# An antibody Fv against the methyltransferase TsaA

A lysine, long and positively charged, stands in a loop just beyond a pair of glycines. It marks one patch of TsaA, the bacterial tRNA-Thr(GGU) m(6)t(6)A37 methyltransferase that was the target here. Every structure and every effect on binding described below was predicted by computation, and none was measured.

Target sequence: MDTELKIIGFIKSDFKERKETPKQGNEGGIEAVIQIKEEFSDAMGGLKPGMEIVLLTWLHKADRNCLKVHPRGNTSNPKRGVFSTRSPDRPNPIGIHPVTVSSINGLEIKVHPLEAIDGTPLLDIKNS

Starting Fv: VH: DVQLQESGPSLVKPSQTLSLTCSVTGDSVTSTPRSWIRKFPGNRLEYMGYVFTARNIFYNPSLKSRISITRDTSKNQYYLDLNSVTTEDTATYYCANQVQDYWGQGTLVTVSA VL: DIVLTQSPATLSVTPGNSVSLSCRASQSVIDFLHWYQQKSHESPRLLIKYADELQSGIPSRFSGSGSGTDFTLSINSVETEDFGMYFCQQLFQNPFTFGGGTKLEIK

The two are predicted to dock like this:
């Protein structure tokens, strides 16, 4: 049984570290670029500017041994199991990002809104 | 429906700047990437570039140092500036949407002394 | 730059017959390939987008096929109004290059 995930690309953005609250000053939000690996380029067929898609990312800086967290990082609250939270620190740190395609140029797809750390691995793209 | 119309000079001298305007009606100039394309004598088409947002602009590398594409949302227009023209820039210039489902009628610009 | 090679350069046809026009890309453009018609003294008109999607208002005798590097525009039962130039364009990678064109003329 093959259960290994394939990294299909990565996020290119201005964010180098985790941030808690984005500032959004215009319609469409913050843009980022998805770089698709050449070996998966054929899977880009059917993507169009204006299309709504869902990105699945690997939050590669997460603590994968974490099973309990303080909600929202507030240590005054009791810890609870990560599956009852949105913590990235979990056994499989998959991020889920609804976005809109802004433009396509070769293996680069501009999308918005997306606030992900530069270099974040991309696991999958699904239609909305 | 959507209409695009080019305007500007039909004759430009070498070394001058070619400046063209595309007027957009029936749609906002900001709704889609806005392109410039030219057709040389001999039926060769060249994609010159587009403007969409401040961070989503493209210029053909063959023209990068000479070309600028800008827009004015209050007038619903976008513009082509091509610096330092030569006779090799003689062409019919078109404004178009990026998918090129709408084209202007085209304007012939001749570069001659 | 991605080079699009169209063949034949000129195609002579009797109205009522069917034809196919070829566009070959120097590298894969997946399905980001569009076809245009340009008649004398007119602007180009979009016929087919994304390899096989017929543009609204275009007669159904036009169709497109292909993916990757090899694309075909087909015209079933050519009408006299169909004569003119045909161009392919790739919208996969900047600059969004055009083919050199195929002239469709009456035989």
């Amino acid at each position: 049984m093959d259960t290994e995930l394939k990294i299909i690309g990565f996020i290119k953005s201005d964010f180098k570290e985790r941030k808690e609250t984005p500032k959004q000053g215009n319609e469409g939000g913050i843009e980022a670029v998805i770089q698709i690996k050449e070996e998966f380029s054929d899977a880009m067929g059917g993507l169009k500017p204006g299309m709504e898609i869902v990105l699945l990312t690997w939050l590669h800086k997460a603590d994968r041994n974490c099973l309990k967290v303080h909600p929202r990082g507030n240590t005054s609250n009791p810890k609870r199991g990560v599956f009852s939270t949105r913590s990235p620190d979990r056994p499989n740190p998959i991020g889920i990002h609804p976005v809109t395609v802004s433009s396509i140029n070769g293996l680069e797809i501009k999308v918005h809104p997306l606030e992900a750390i530069d270099g974040t691995p991309l696991l999958d793209i699904k239609n909305s | 429906d959507v209409q695009l119309q080019e305007s500007g000079p039909s004759l430009v001298k070498p070394s001058q700047t070619l400046s063209l305007t595309c007027s957009v009606t029936g749609d906002s100039v900001t709704s889609t990437p806005r392109s410039w394309i030219r057709k040389f004598p001999g039926n060769r088409l060249e994609y010159m570039g587009y403007v969409f947002t401040a961070r989503n602009i493209f210029y053909n590398p063959s023209l990068k140092s000479r070309i600028s594409i800008t827009r004015d949302t209050s007038k619903n227009q976008y513009y082509l500036d091509l610096n330092s023209v030569t006779t090799e820039d003689t062409a019919t210039y078109y404004c178009a949407n990026q998918v090129q489902d709408y084209w202007g009628q085209g304007t012939l610009v001749t570069v001659s002394a | 730059d991605i080079v699009l090679t169209q063949s034949p350069a000129t195609l002579s046809v009797t109205p009522g017959n069917s034809v196919s026009l070829s566009c070959r890309a120097s590298q894969s453009v997946i399905d980001f390939l569009h076809w245009y018609q340009q008649k004398s003294h007119e602007s180009p008109r979009l016929l087919i987008k994304y390899a096989d999607e017929l543009q609204s208002g275009i007669p159904s005798r036009f169709s497109g096929s292909g993916s990757g590097t090899d694309f075909t525009l087909s015209i079933n039962s050519v009408e006299t109004e169909d004569f003119g130039m045909y161009f392919c364009q790739q919208l996969f990678q900047n600059p969004f290059t055009f083919g050199g064109g195929t002239k469709l003329e009456i035989k």

Residues are numbered sequentially along each chain, without an antibody numbering scheme. Heavy-chain and light-chain residues belong to the binder.

The site comprised a helical stretch at Ser41 to Met44, the loop from Gly45 to Pro49 that carries Lys48, and a strand from Ser102 to Asn105 that turns at Gly106, with Lys110 nearby. Each variant was compared with the baseline, the best design up to that point, which was initially the starting Fv.

## 1. Light-chain E53Y

Light-chain E53Y was a probable impairment to binding. Glu53, in CDR-L2, had formed a salt bridge with the target's Lys48, whereas the tyrosine made no lasting contact. A neutral ring presumably could not replace the attraction between carboxylate and ammonium groups.

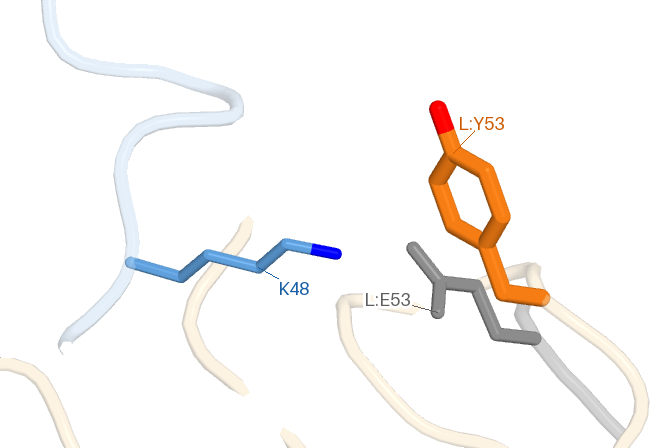
Light-chain E53Y beside the target's Lys48, with the old side chain gray, the new one orange and target residues blue. Each close-up shows one of several predicted models, with close polar atoms joined by dashes; the text goes by what most predictions agree on, which may be fewer bonds.

## 2. Heavy-chain F52L + N56T + light-chain I30S

Applied to the baseline, heavy-chain F52L + N56T + light-chain I30S was predicted to disfavor binding strongly. In CDR-H2, Phe52 had grazed the target's Ser102, while Asn56 had hydrogen-bonded to Ser103 and rested against Lys110. Ile30, in CDR-L1, had lain against the target's Ser41. The variant could not be placed reliably, and no single change could be blamed.

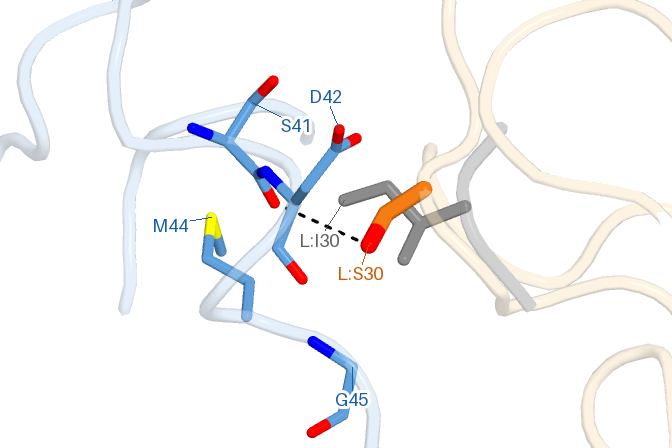
Light-chain I30S with the target's Ser41, Asp42, Met44 and Gly45.

## 3. Light-chain N94Y

The light-chain N94Y variant was expected to bind about as tightly as the baseline. Either residue at this CDR-L3 position lay against the target's Asn105 and hydrogen-bonded to it through the binder's backbone, which may explain the tolerance. Heavy-chain Gln98 also met the target's Pro49, without evident benefit. Asn94 was retained.

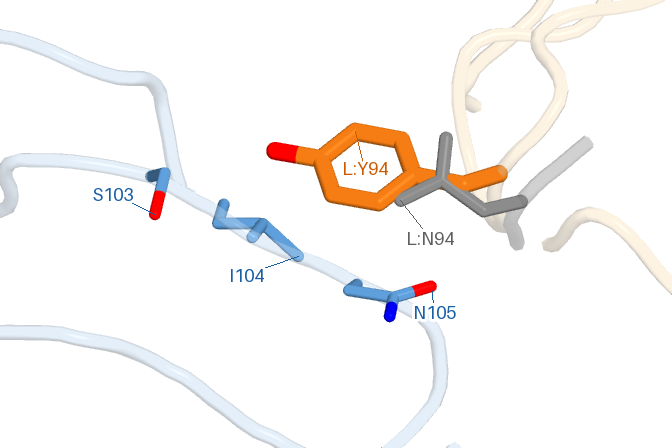
Light-chain N94Y with the target's Ser103, Ile104 and Asn105.

## 4. Light-chain F32V

With light-chain F32V, predicted binding was far poorer. Phe32, in CDR-L1, had pressed its ring against the target's Ile104, and the valine variant had no dependable binding pose. Valine is also hydrophobic but much shorter, so the position appeared to need reach as well as nonpolar character.

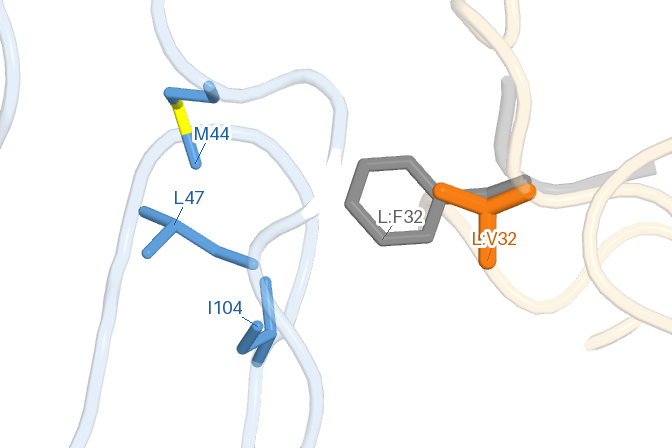
Light-chain F32V with the target's Met44, Leu47 and Ile104.

## 5. Light-chain I30V + Y50F + F92Y

Light-chain I30V + Y50F + F92Y fell far below the baseline in predicted binding. Ile30 had touched the target's Ser41, and Tyr50, in CDR-L2, had lain along Lys48. Phe92, in CDR-L3, had rested on the target's Gly106, sharing a backbone hydrogen bond with it. Each change amounted to just a methyl or hydroxyl group, yet together they left no credible pose.

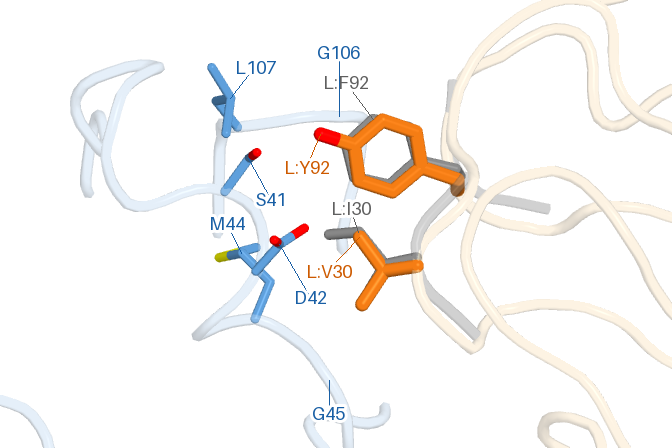
Light-chain F92Y and I30V with the target's Ser41, Met44, Gly106 and neighboring residues.

## 6. Light-chain F92L

Light-chain F92L probably impaired binding. Leucine preserved both the backbone hydrogen bond and the packing at the target's Gly106, and light-chain Phe32 gained contact with Leu47, so the contacts did not explain the decline. Possibly a flat ring covered the exposed glycine backbone better than a branched chain.

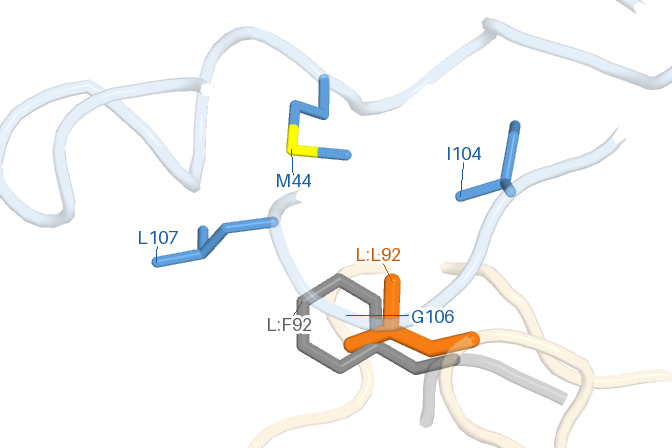
Light-chain F92L with the target's Met44, Ile104, Gly106 and Leu107.

## 7. Light-chain F92Y

On its own, light-chain F92Y was predicted to disfavor binding. The interactions with the target's Gly106 again survived, and heavy-chain Gln98 reached Pro49. No lost contact accounted for the result, although the added hydroxyl may have been poorly accommodated. The decline was smaller than in variant 5, suggesting that light-chain I30V, Y50F or both had contributed there.

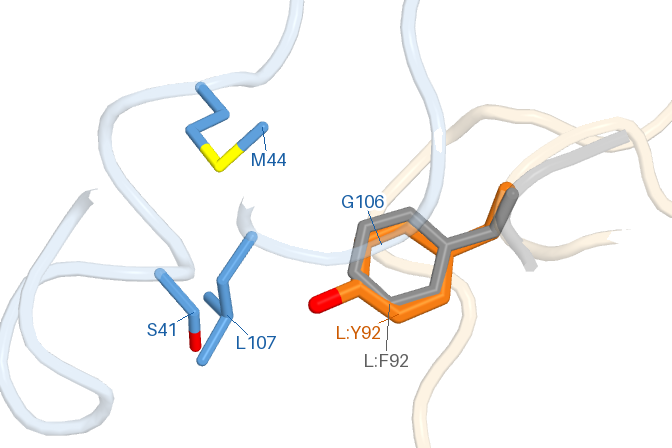
Light-chain F92Y with the target's Ser41, Met44, Gly106 and Leu107.

## 8. Light-chain F92R

The light-chain F92R variant was expected to bind far less tightly than the baseline. The phenylalanine's fit against the target's Gly106 gave way to a complex that could not be modelled with confidence. Considered alongside leucine and tyrosine, arginine suggested that this spot preferred a flat, nonpolar side chain and tolerated a flexible cation least.

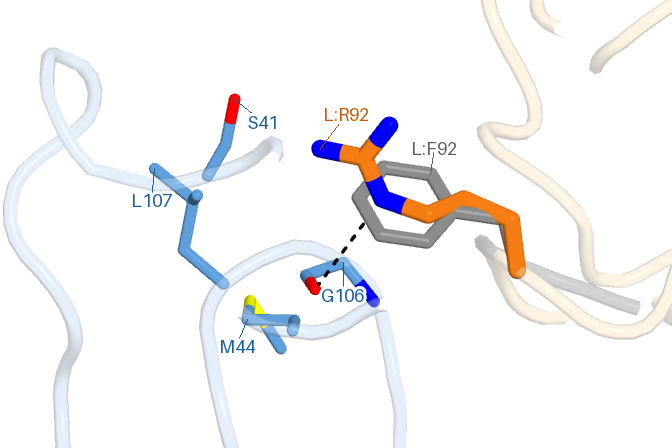
Light-chain F92R with the target's Ser41, Met44, Gly106 and Leu107.

## 9. Light-chain I30R

When light-chain I30R was made, binding was likely to be much poorer. Ile30 had sat against the target's helix at Ser41, but with arginine no reliable pose emerged. A long, charged side chain may have been difficult to fit where a compact hydrocarbon had been.

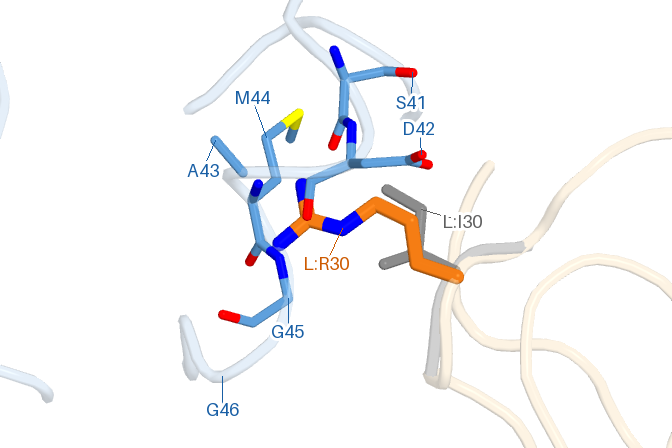
Light-chain I30R, overlaid on the baseline pose, with the target's Ser41 through Gly46.

## 10. Light-chain F32Y

Light-chain F32Y outperformed the baseline in predicted binding. The ring kept its contact with the target's Ile104 and now also lay against Leu47, while the tyrosine hydrogen-bonded to the backbone of Met44 and Leu47. A hydroxyl can both donate and accept hydrogen bonds, and the ring apparently had the reach, which valine lacked, to deliver one to this loop. The variant became the baseline.

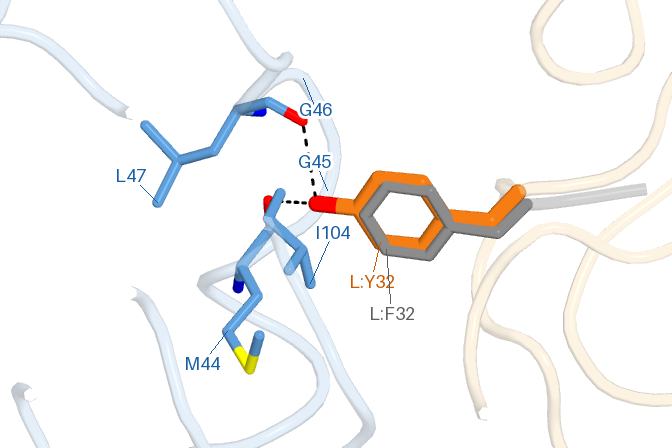
Light-chain F32Y with the target's Met44 through Leu47 and Ile104.

## 11. Heavy-chain N56D

Heavy-chain N56D probably made no difference to binding. Aspartate has nearly the same shape as asparagine and maintained the hydrogen bond to the target's Ser103. The added charge brought no apparent advantage, and the change was not adopted.

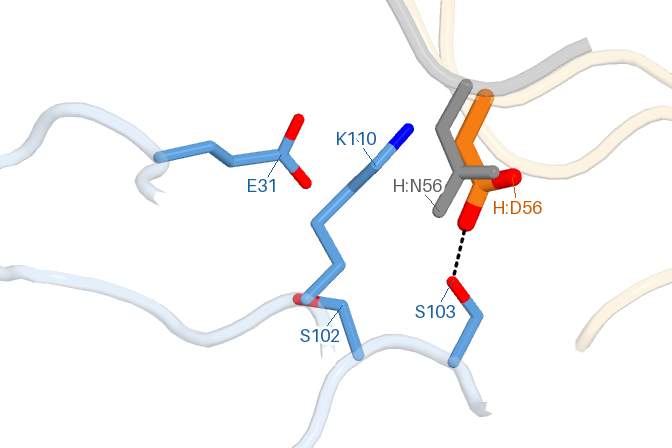
Heavy-chain N56D with the target's Glu31, Ser102, Ser103 and Lys110.

## 12. Light-chain Y50N

Applied to the baseline, light-chain Y50N was predicted to weaken binding. Tyr50 had lain against the target's Lys48, which asparagine only brushed. An aromatic face suits both the methylene chain and the charge of lysine, and a small amide probably offered too little surface. A new contact between heavy-chain Val99 and the target's Pro49 did not compensate.

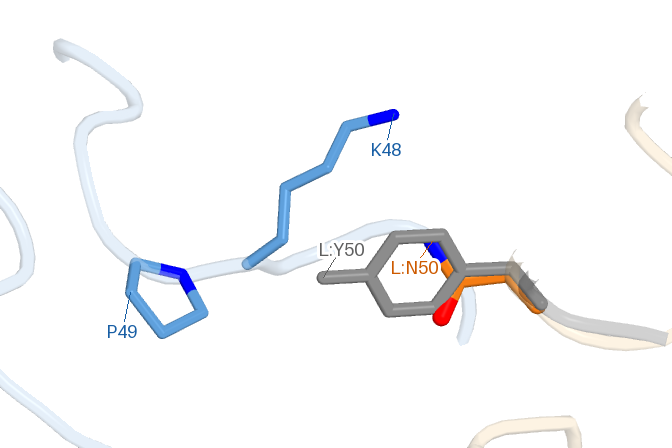
Light-chain Y50N with the target's Lys48 and Pro49.

## 13. Heavy-chain N56D + light-chain L91V + N94Y

The heavy-chain N56D + light-chain L91V + N94Y variant was expected to bind more tightly than the baseline. Heavy-chain position 56 traded its hydrogen bond to the target's Ser103 for a salt bridge with Lys110, though it came close to the like-charged Glu31. Light-chain Tyr94 kept the interactions with Asn105, and neither residue at position 91, in CDR-L3, touched the target steadily. Heavy-chain Phe52 lost contact with Ser102, and Arg55 lost its backbone hydrogen bond to Lys110.

The salt bridge may have helped, but N56D and N94Y had each been neutral alone and L91V was never isolated, so the gain belonged to the combination. All three changes entered the baseline.

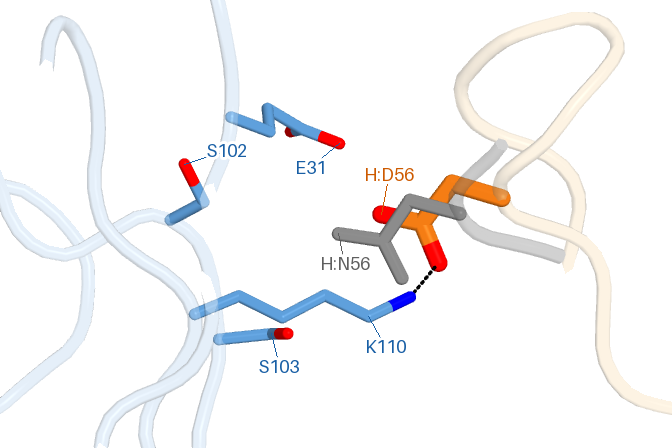
Heavy-chain N56D with the target's Glu31, Ser102, Ser103 and Lys110.

## 14. Heavy-chain T30E + light-chain Y32S + Y50G

With heavy-chain T30E + light-chain Y32S + Y50G, predicted binding was far poorer. Thr30, in CDR-H1, had only skimmed the target's Glu27, but Tyr32 had engaged Met44, Leu47 and Ile104, and Tyr50 had supported Lys48. No convincing pose remained. Loss of the rings was a plausible cause, given variants 4 and 12, although placing an acid near Glu27 could also have hurt.

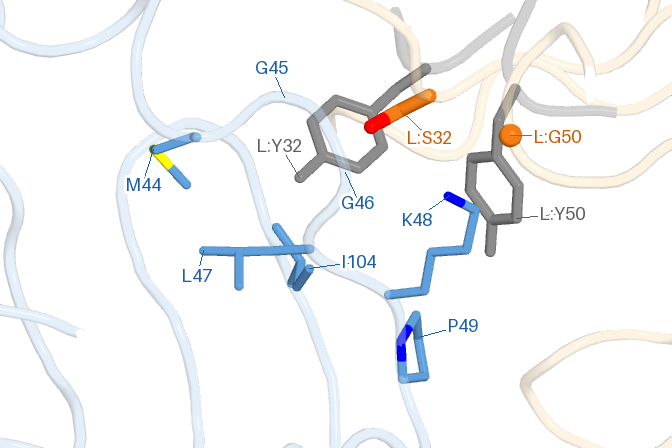
Light-chain Y32S and Y50G with the target's Met44 through Pro49 and Ile104.

## 15. Light-chain Y50R + F92I + F96T

Light-chain Y50R + F92I + F96T greatly underperformed the baseline in predicted binding. It removed rings from the target's Lys48 and Gly106, along with the faint contact between Phe96, in CDR-L3, and Ile104. The resulting pose was uncertain. Arginine beside Lys48 might have been repulsive, but the individual effects could not be separated.

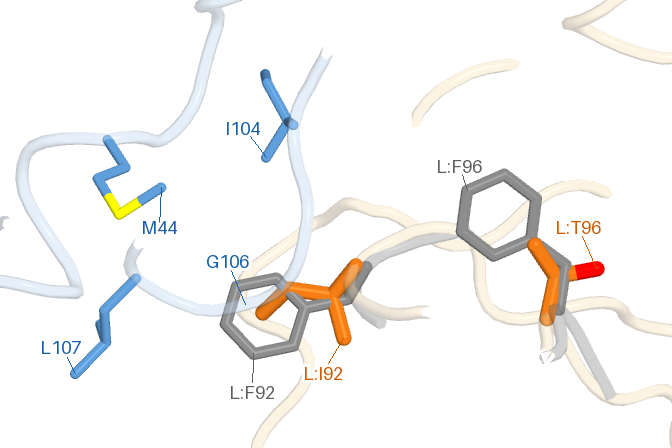
Light-chain F92I and F96T, overlaid on the baseline pose, with the target's Met44, Ile104, Gly106 and Leu107.

## 16. Heavy-chain P33Q

Heavy-chain P33Q was a probable improvement. Pro33, in CDR-H1, had made no persistent contact, while glutamine just reached the target's Ser102 and Ser103. Such light contact hardly explained the gain. A polar amide may have suited the serines, or removing proline may have relaxed the loop. The change was carried into the baseline.

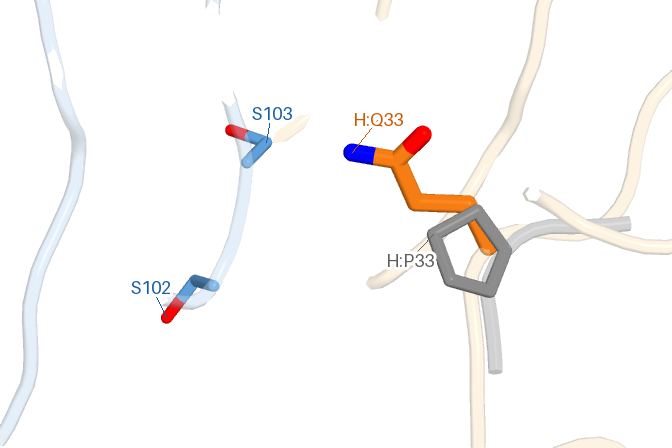
Heavy-chain P33Q with the target's Ser102 and Ser103.

## 17. Light-chain I30A

Applied to the baseline, light-chain I30A was predicted to disfavor binding strongly. Ile30 had by now been resting against both Ser41 and Met44 of the target, and alanine held on to neither. New contacts from light-chain Tyr32 to Met44 and Gln93 to Gly106 did not offset the loss. Since arginine had also fared badly, the helix seemed to need a hydrophobic partner of intermediate size.

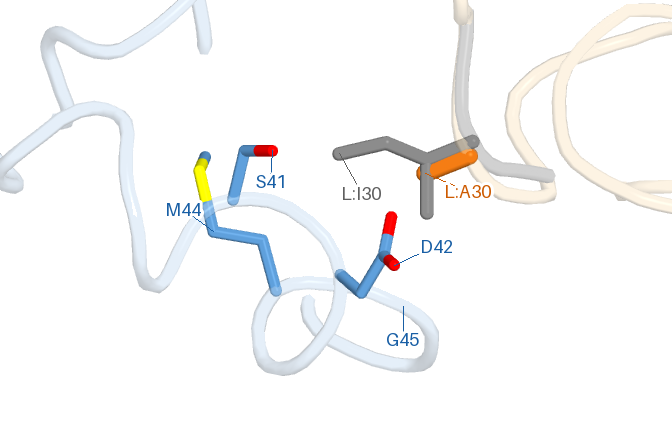
Light-chain I30A with the target's Ser41, Asp42, Met44 and Gly45.

## The final design and the demands of the site

Variant 16 was the best design, with a confidently modelled interface and far better predicted binding than the starting Fv. It carried heavy-chain P33Q + N56D and light-chain F32Y + L91V + N94Y.

Final Fv: VH: DVQLQESGPSLVKPSQTLSLTCSVTGDSVTSTQRSWIRKFPGNRLEYMGYVFTARDIFYNPSLKSRISITRDTSKNQYYLDLNSVTTEDTATYYCANQVQDYWGQGTLVTVSA VL: DIVLTQSPATLSVTPGNSVSLSCRASQSVIDYLHWYQQKSHESPRLLIKYADELQSGIPSRFSGSGSGTDFTLSINSVETEDFGMYFCQQVFQYPFTFGGGTKLEIK

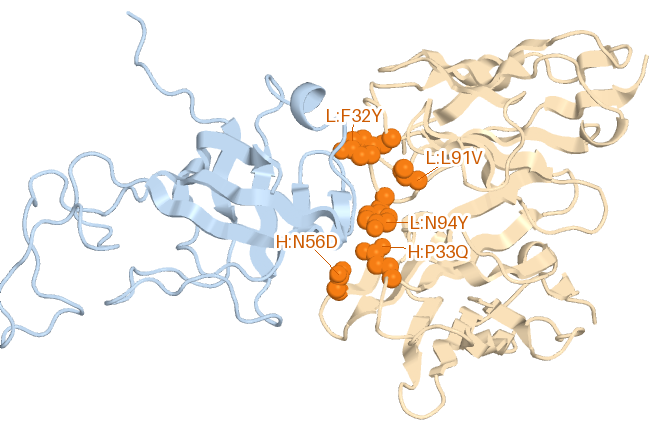
The final complex, with the target pale blue, the binder pale orange and side chains that differ from the start as orange spheres.

The predictions favored an interface carried mainly by the light chain. Position 32 preferred tyrosine, with its ring against the target's Leu47 and Ile104 and its hydroxyl available to the backbone. Position 30 called for isoleucine against Ser41 and Met44, and position 92 for phenylalanine over Gly106. The target's Lys48 was best served by both the ring of Tyr50 and the acid of Glu53. Light-chain position 94 accepted asparagine or tyrosine, while Asp31, never varied, contacted the target's Gly45 and Gly46.

On the heavy chain, the predictions favored glutamine over proline at position 33, and aspartate at 56, paired with the target's Lys110, only as part of a combination. The final model also showed heavy-chain Arg55 in a salt bridge with the target's Asp14, and Gln98 against Pro49 and hydrogen-bonded to the Ser102 backbone, though neither was tested.

The predictions argued against shrinking light-chain residues 30, 32 or 50, placing arginine at 30 or 92, or removing the charge at 53. Even an added hydroxyl depended on its setting: it was favored at 32, where it found backbone partners, and disfavored at 92, where it gained no hydrogen bond.